Engineer: A tryptophan on one helix marks this site on our target, a winged helix family transcriptional regulator from Actinomycetes.

The target sequence is: MIKVQEISIDPSTRRAWRAGEEITLSRKEFDLVHALITRAGDIVTRDELMREVWHTSFWTSSKTIDVHLGWVRRKLGDDSRRPHLITTIRGKGLRFEKSSPAA

The starting nanobody is: QVQLQESGGGLVQAGGSLRLSCAASRSDFRIVLVNWYRQPPGMQRELVATIDDSGVTEYADSVKGRFTISRDRARNTVYLQMNSLKPEDTGVYYCNALLYDYAEDDPDLYWGQGTQVTVSS

Computed backbone of the complex, before any changes:
Amino acid sequence: MIKVQEISIDPSTRRAWRAGEEITLSRKEFDLVHALITRAGDIVTRDELMREVWHTSFWTSSKTIDVHLGWVRRKLGDDSRRPHLITTIRGKGLRFEKSSPAA
Amino acid sequence: QVQLQESGGGLVQAGGSLRLSCAASRSDFRIVLVNWYRQPPGMQRELVATIDDSGVTEYADSVKGRFTISRDRARNTVYLQMNSLKPEDTGVYYCNALLYDYAEDDPDLYWGQGTQVTVSS
């Protein structure tokens, strides 16, 4: 069980919860969250995410990640304009935040 | 099983045109995003053009004004129209699509086999 902020995941069962309520993530949505939350506080590059989640040797457009990120944010309750869970670090990658940004 | 089927590659003289096609083999899969990539001889693979579910397109600077990506929803097919071709456009072109499987609610990426485009001077 990995918990950061209100999000919990269990990699062994591939289950996820938001503030104690179970949520359903697709396979790639779960893998994306898993790759980020296990490295909470660290930037995970788009190349690392494509390699780890999609297992591709091709460098691909960030649109694949961005489409899934949009779906993930909606399911996790993360505001795409002012996210508190997953931050886009322009030119570098994505970061799952250890704590909410100051208001 | 869903597959991506590419066609339209070949040999063409500089200044000529080609139209590449990328089709999903099953109509019960929805195309969410299509990327066209190319790999020139001895070089890294590069993104050429993208079209999303809303029809919003993006292009690499090297092809803007010459290439047009479009989709035919009825045929579940995406096209890359390549005009004013240059020898630098030579390479293997790959279709990459994010497909939504309505039956499984589980979108995933699919790759075509690649199709050769050769532009002679």

Analyst: Everything I say about structures and binding comes from computation, not measurement. Numbering is sequential along each chain, and each variant is compared with the template, the best design so far.

Engineer: Suppose CDR3 has tyrosine in place of Leu98. Would the nanobody bind more poorly?

Analyst: Yes, much more poorly, by prediction. Leucine rests against the target's Val67, His68 and Trp71. Tyrosine yields no reliable complex, perhaps because its ring is too large there.

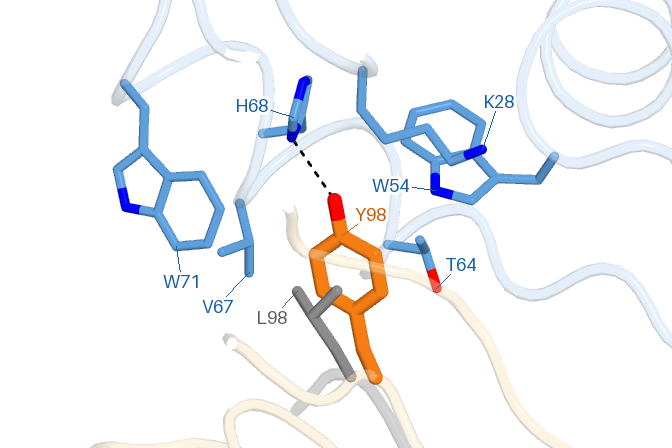
Tyrosine (orange) in place of Leu98 (gray), with target residues including Val67, His68 and Trp71 in blue. Dashes in these pictures mark polar contacts in a single prediction; the description keeps to bonds found in a majority of the models.

Engineer: What consequence does glutamine in place of Asn35, in CDR1, have?

Analyst: Predicted binding strengthens. Asparagine only grazes the target's Ser61 and Thr64, while the longer amide hydrogen-bonds to Ser61. The binder's Asp108 also gains a salt bridge to target Lys28. This becomes the template.

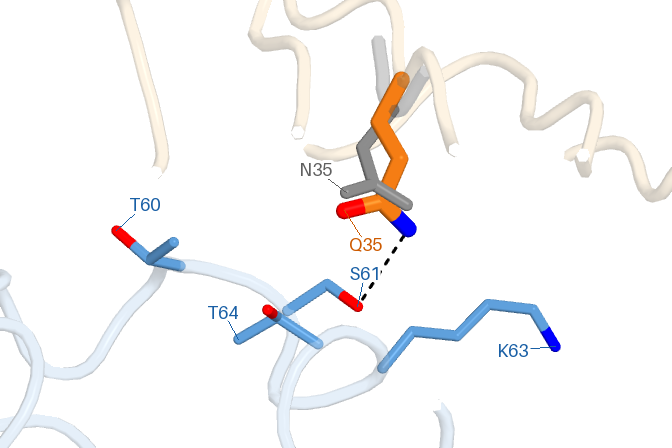
Glutamine in place of Asn35, near target Ser61 and Thr64.

Engineer: Does valine in place of Leu33 in CDR1, with tryptophan in place of Glu58 in CDR2, weaken binding?

Analyst: Yes, greatly, in the model. Leucine touches the target's Lys63 and glutamate pairs with its charge. The variant has no credible placement, and I cannot separate the two substitutions.

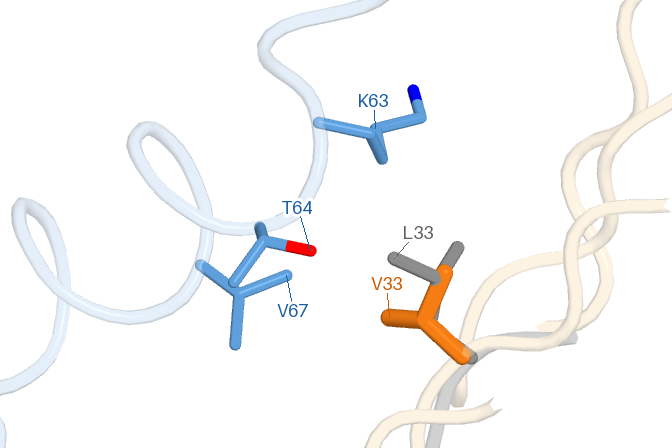
Valine in place of Leu33, near target Lys63, Thr64 and Val67.

Engineer: Suppose CDR3 has alanine in place of Pro107. Is that a poorer binder?

Analyst: No, a better one by prediction, and the new template. Both residues touch target Trp71, but alanine may let the loop relax: the binder's Asp106 gains packing and a hydrogen bond with target Lys28's backbone. Meanwhile, binder Leu98 trades target Trp71 for Thr64, and binder Tyr37 leaves target Trp59 and Thr60.

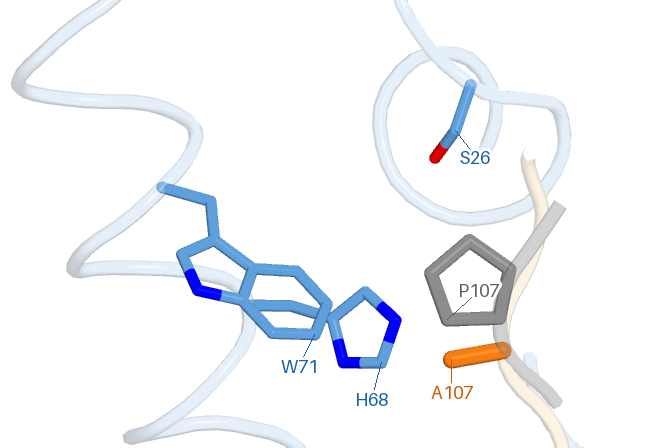
Alanine in place of Pro107, near target His68 and Trp71.

Engineer: What does isoleucine in place of Leu109, in CDR3, do?

Analyst: Predicted binding is about unchanged, so leucine stays. Both sit against the target's Trp54 and Thr64, and isoleucine adds Thr60 without evident benefit. Either hydrophobic shape seems to fit.

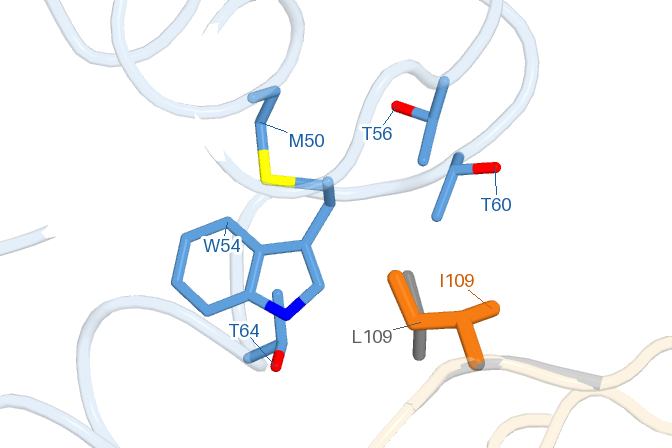
Isoleucine in place of Leu109, near target Trp54, Thr60 and Thr64.

Engineer: Might tyrosine in place of Asp108, also in CDR3, make a weaker binder?

Analyst: Yes, a far weaker one, as modelled. Tyrosine still touches target Lys28 but cannot form aspartate's salt bridge. The binder's Asp106 loses its own bridge to that lysine, and its new contacts with target Ser26 apparently cannot compensate.

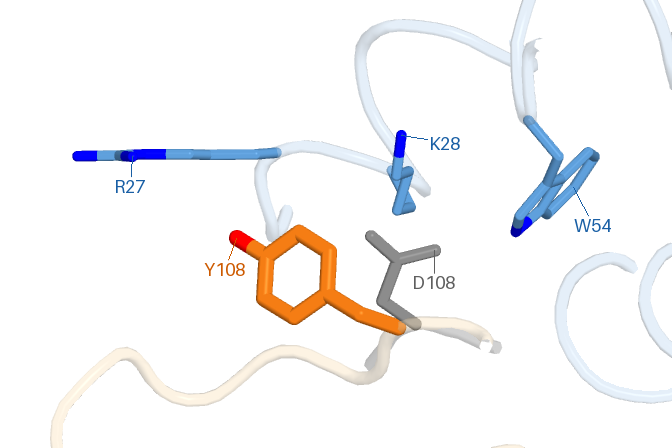
Tyrosine in place of Asp108, near target Arg27 and Lys28.

Engineer: Suppose we have tyrosine in place of Leu33, plus aspartate in place of Glu104 in CDR3. Does binding suffer?

Analyst: No, it is predicted to improve, and both enter the template. Leucine touches only target Lys63, whereas tyrosine also covers Thr64 and Val67 and hydrogen-bonds to Thr64's backbone. Either acid at 104 pairs with target Arg27. At Lys63, binder Thr50 gains contact and binder Glu58 loses its bridge. Tyrosine's contacts are suggestive, but this variant cannot divide the credit.

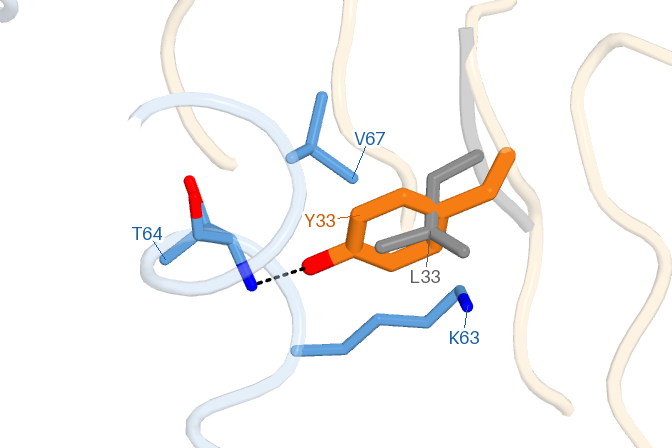
Tyrosine in place of Leu33, near target Lys63, Thr64 and Val67.

Engineer: What follows from lysine in place of Ala107?

Analyst: Expected binding falls sharply. Alanine nestles against target Trp71, while lysine leaves no dependable complex. A long positive side chain probably suits neither this space nor the target's nearby basic residues.

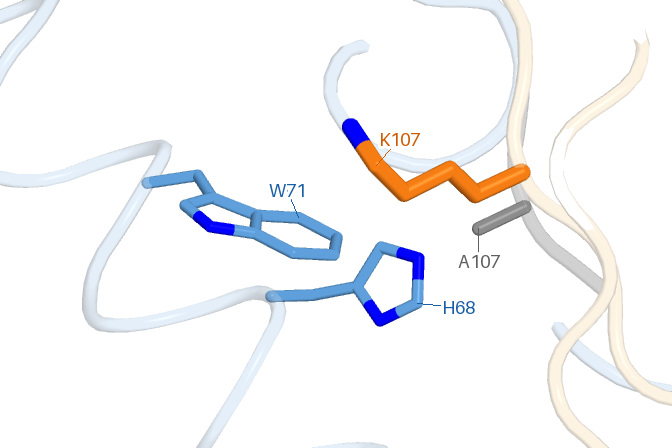
Lysine in place of Ala107, near target His68 and Trp71.

Engineer: Does tryptophan in place of Asp106, in CDR3, weaken binding?

Analyst: Yes, severely, by prediction. Aspartate engages the target's Arg27 and Lys28 through packing, salt bridges and hydrogen bonds to their backbone. A bulky neutral ring cannot reproduce that network, and no convincing pose emerges.

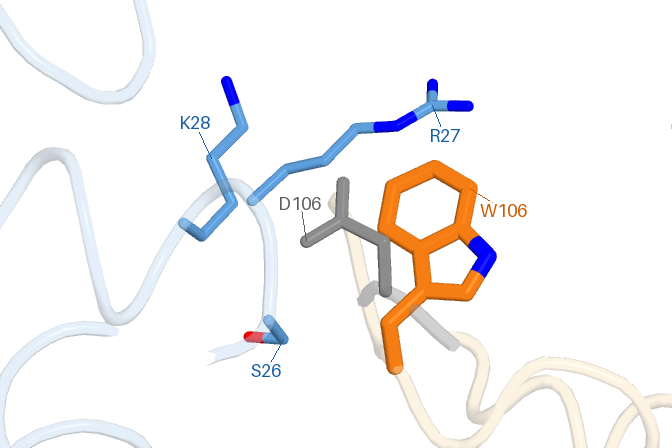
Tryptophan in place of Asp106, near target Arg27 and Lys28.

Engineer: Suppose there is alanine in place of Asp108. Is the binder poorer?

Analyst: Yes, far poorer in the model. Both the packing and the salt bridge with target Lys28 disappear. Since small and large neutral residues fare badly alike, the charge probably matters.

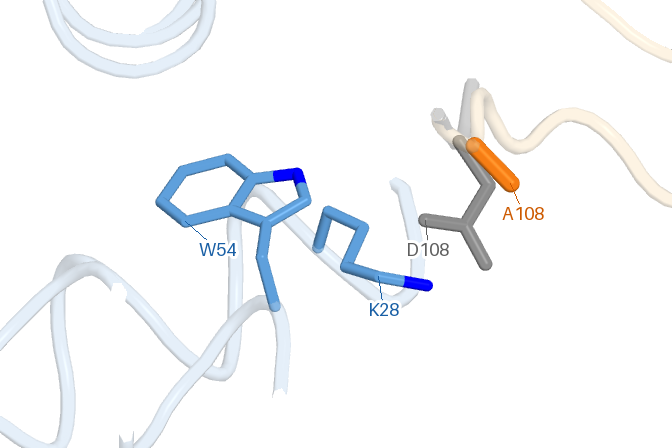
Alanine in place of Asp108, near target Lys28 and Trp54.

Engineer: What is the consequence of proline in place of Leu109?

Analyst: Much weaker predicted binding. Leucine's packing on target Trp54 and Thr64 dwindles to a graze. The backbone of binder Ala107 gains a hydrogen bond to Trp54, but binder Tyr37 and Asp106 lose theirs to target Ser61 and Arg27, and binder Thr50 leaves target Lys63. Proline may distort the loop.

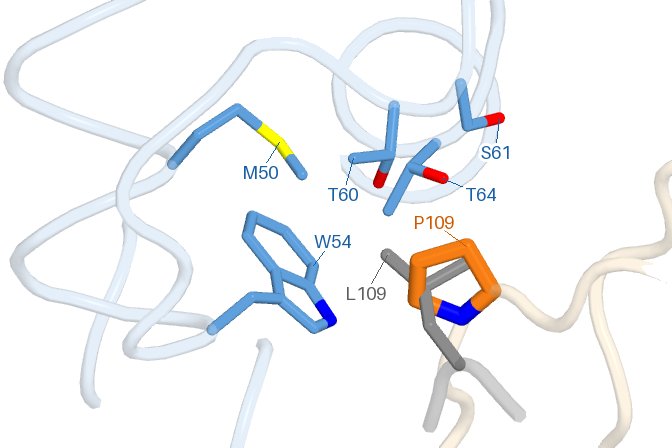
Proline in place of Leu109, near target Met50, Trp54 and Thr64.

Engineer: I wonder whether glutamate in place of Tyr33 makes a weaker binder.

Analyst: Yes, computed binding drops steeply, with no trustworthy placement. Although target Lys63 offers an opposite charge, glutamate presumably cannot replace the ring lying across it, Thr64 and Val67.

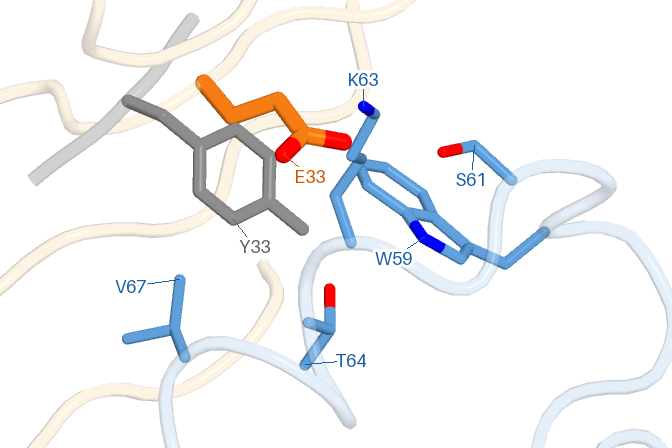
Glutamate in place of Tyr33, near target Lys63, Thr64 and Val67.

Engineer: Suppose it is isoleucine in place of Tyr33. Would binding be poorer?

Analyst: Yes, much poorer, by prediction. Isoleucine keeps target Lys63 and Val67 but loses Thr64, hydrogen bond included, and binder Thr50 slips off Lys63. Hydrophobicity alone seems insufficient.

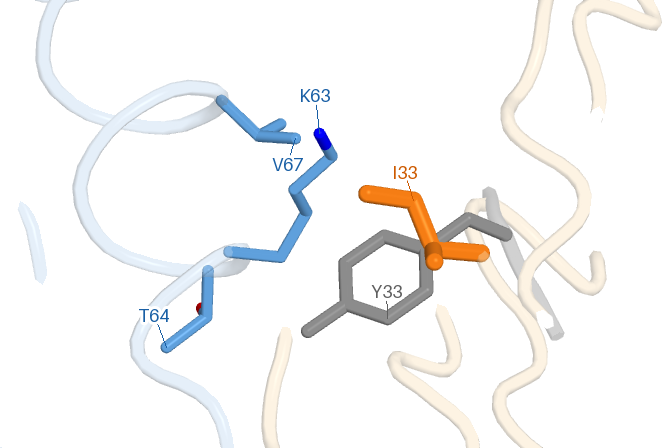
Isoleucine in place of Tyr33, near target Lys63, Thr64 and Val67.

Engineer: How does lysine in place of Leu109 affect binding?

Analyst: It is predicted to weaken drastically. Leucine's fit against target Trp54 and Thr64 gives way to an uncertain complex, plausibly because burying a charge there is costly.

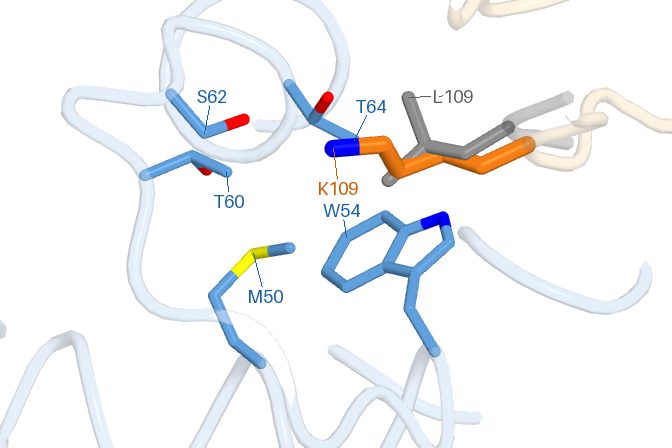
Lysine in place of Leu109, near target Met50, Trp54 and Thr64.

Engineer: Does leucine in place of Tyr100, in CDR3, give a weaker binder?

Analyst: Not weaker; stronger, the model says, and it joins the template. Tyrosine makes no lasting target contact, whereas leucine settles against target Trp71. That hydrophobic contact seems to outweigh the packing that binder Asp106 loses with target Lys28.

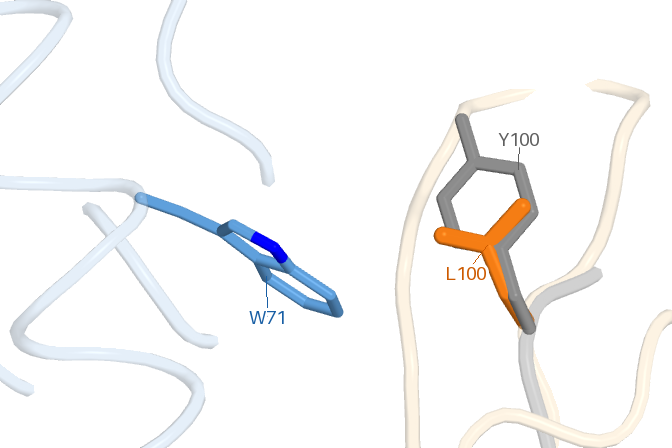
Leucine in place of Tyr100, near target Trp71.

Engineer: Suppose we have glycine in place of Ala107. Is that poorer?

Analyst: Yes, predicted binding declines. Without the methyl group, packing on target Trp71 is lost, leaving faint contacts with target Lys28, Trp54 and His68. Framework Gln44 also leaves target Trp59. Glycine may be too small and flexible.

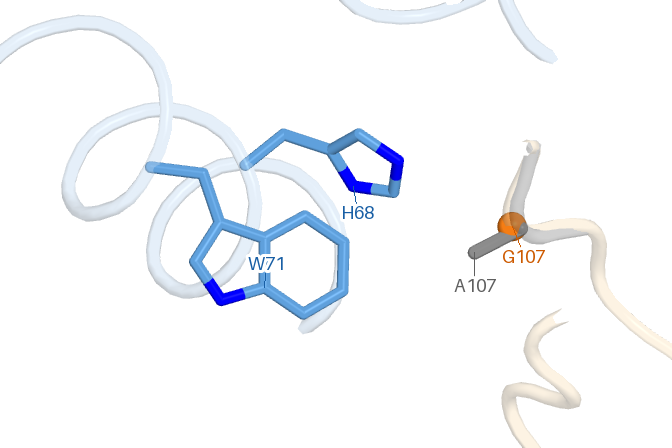
Glycine in place of Ala107, near target His68 and Trp71.

Engineer: What comes of asparagine in place of Asp52 in CDR2, with glutamate in place of Asp106?

Analyst: Far weaker modelled binding. Either residue at 52 merely brushes target Lys63. Glutamate keeps the backbone hydrogen bonds and the bridge to target Arg27, but loses the bridge to Lys28. Binder Leu100 leaves target Trp71, and binder Trp111 replaces Gln44 against target Trp59. The longer acid may fit badly, though neither substitution is isolated.

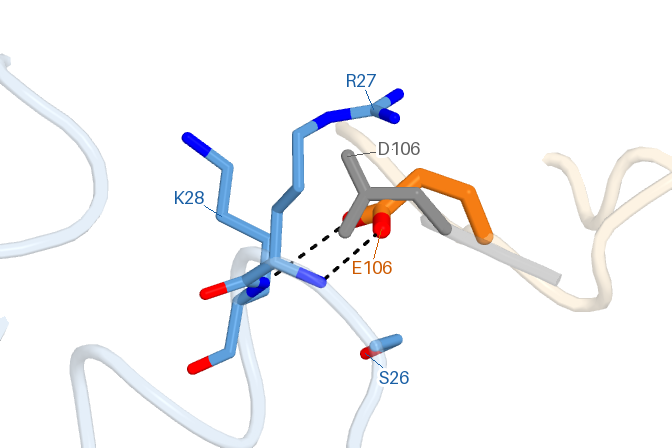
Glutamate in place of Asp106, near target Arg27 and Lys28.

Engineer: Would tryptophan in place of Tyr33, with valine in place of Gln35, weaken binding?

Analyst: Yes, heavily, by prediction. Tryptophan keeps target Lys63 and Thr64 but loses Val67 and the backbone hydrogen bond. Valine cannot make glutamine's bond to target Ser61. Binder Thr50 and Leu100 lose their contacts too. Either substitution could be responsible.

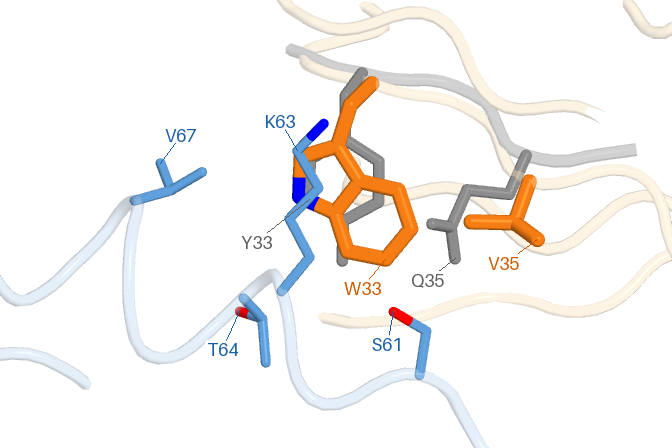
Tryptophan in place of Tyr33 and valine in place of Gln35, near target Ser61, Lys63, Thr64 and Val67.

Engineer: Which design is best overall?

Analyst: The one carrying Tyr33, Gln35, Leu100, Asp104 and Ala107. It is predicted to bind far better than the starting nanobody, with a confidently modelled interface.

Its sequence is: QVQLQESGGGLVQAGGSLRLSCAASRSDFRIVYVQWYRQPPGMQRELVATIDDSGVTEYADSVKGRFTISRDRARNTVYLQMNSLKPEDTGVYYCNALLLDYADDDADLYWGQGTQVTVSS

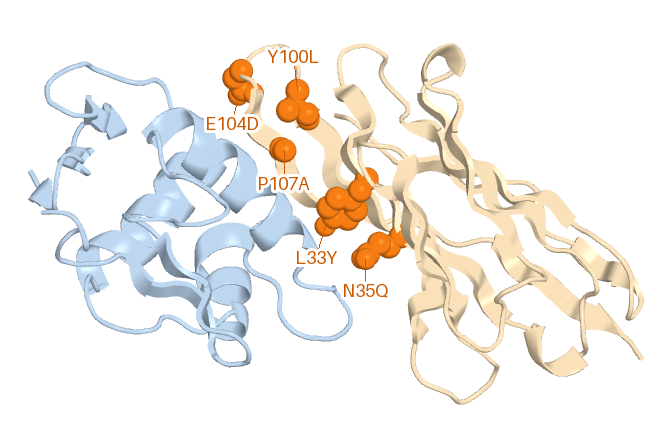
The final complex, with the target pale blue, the binder pale orange and side chains that differ from the start as orange spheres.

Engineer: What does this target want from a binder?

Analyst: The predictions favor acids facing its Arg27 and Lys28, supplied by binder aspartates 104, 106 and 108. Around its Val67, His68 and Trp71, they favor modest hydrophobic side chains: binder Val32, Leu98, Leu100 and Ala107. Its Trp54 and Thr64 suit leucine or isoleucine at 109. Its stretch from Ser61 to Val67 suits packing combined with hydrogen bonds, from binder Tyr33, Gln35 and framework Tyr37.

They disfavor neutral residues at binder positions 106 and 108, tyrosine at 98, lysine or glycine at 107, lysine or proline at 109, and giving up tyrosine at 33.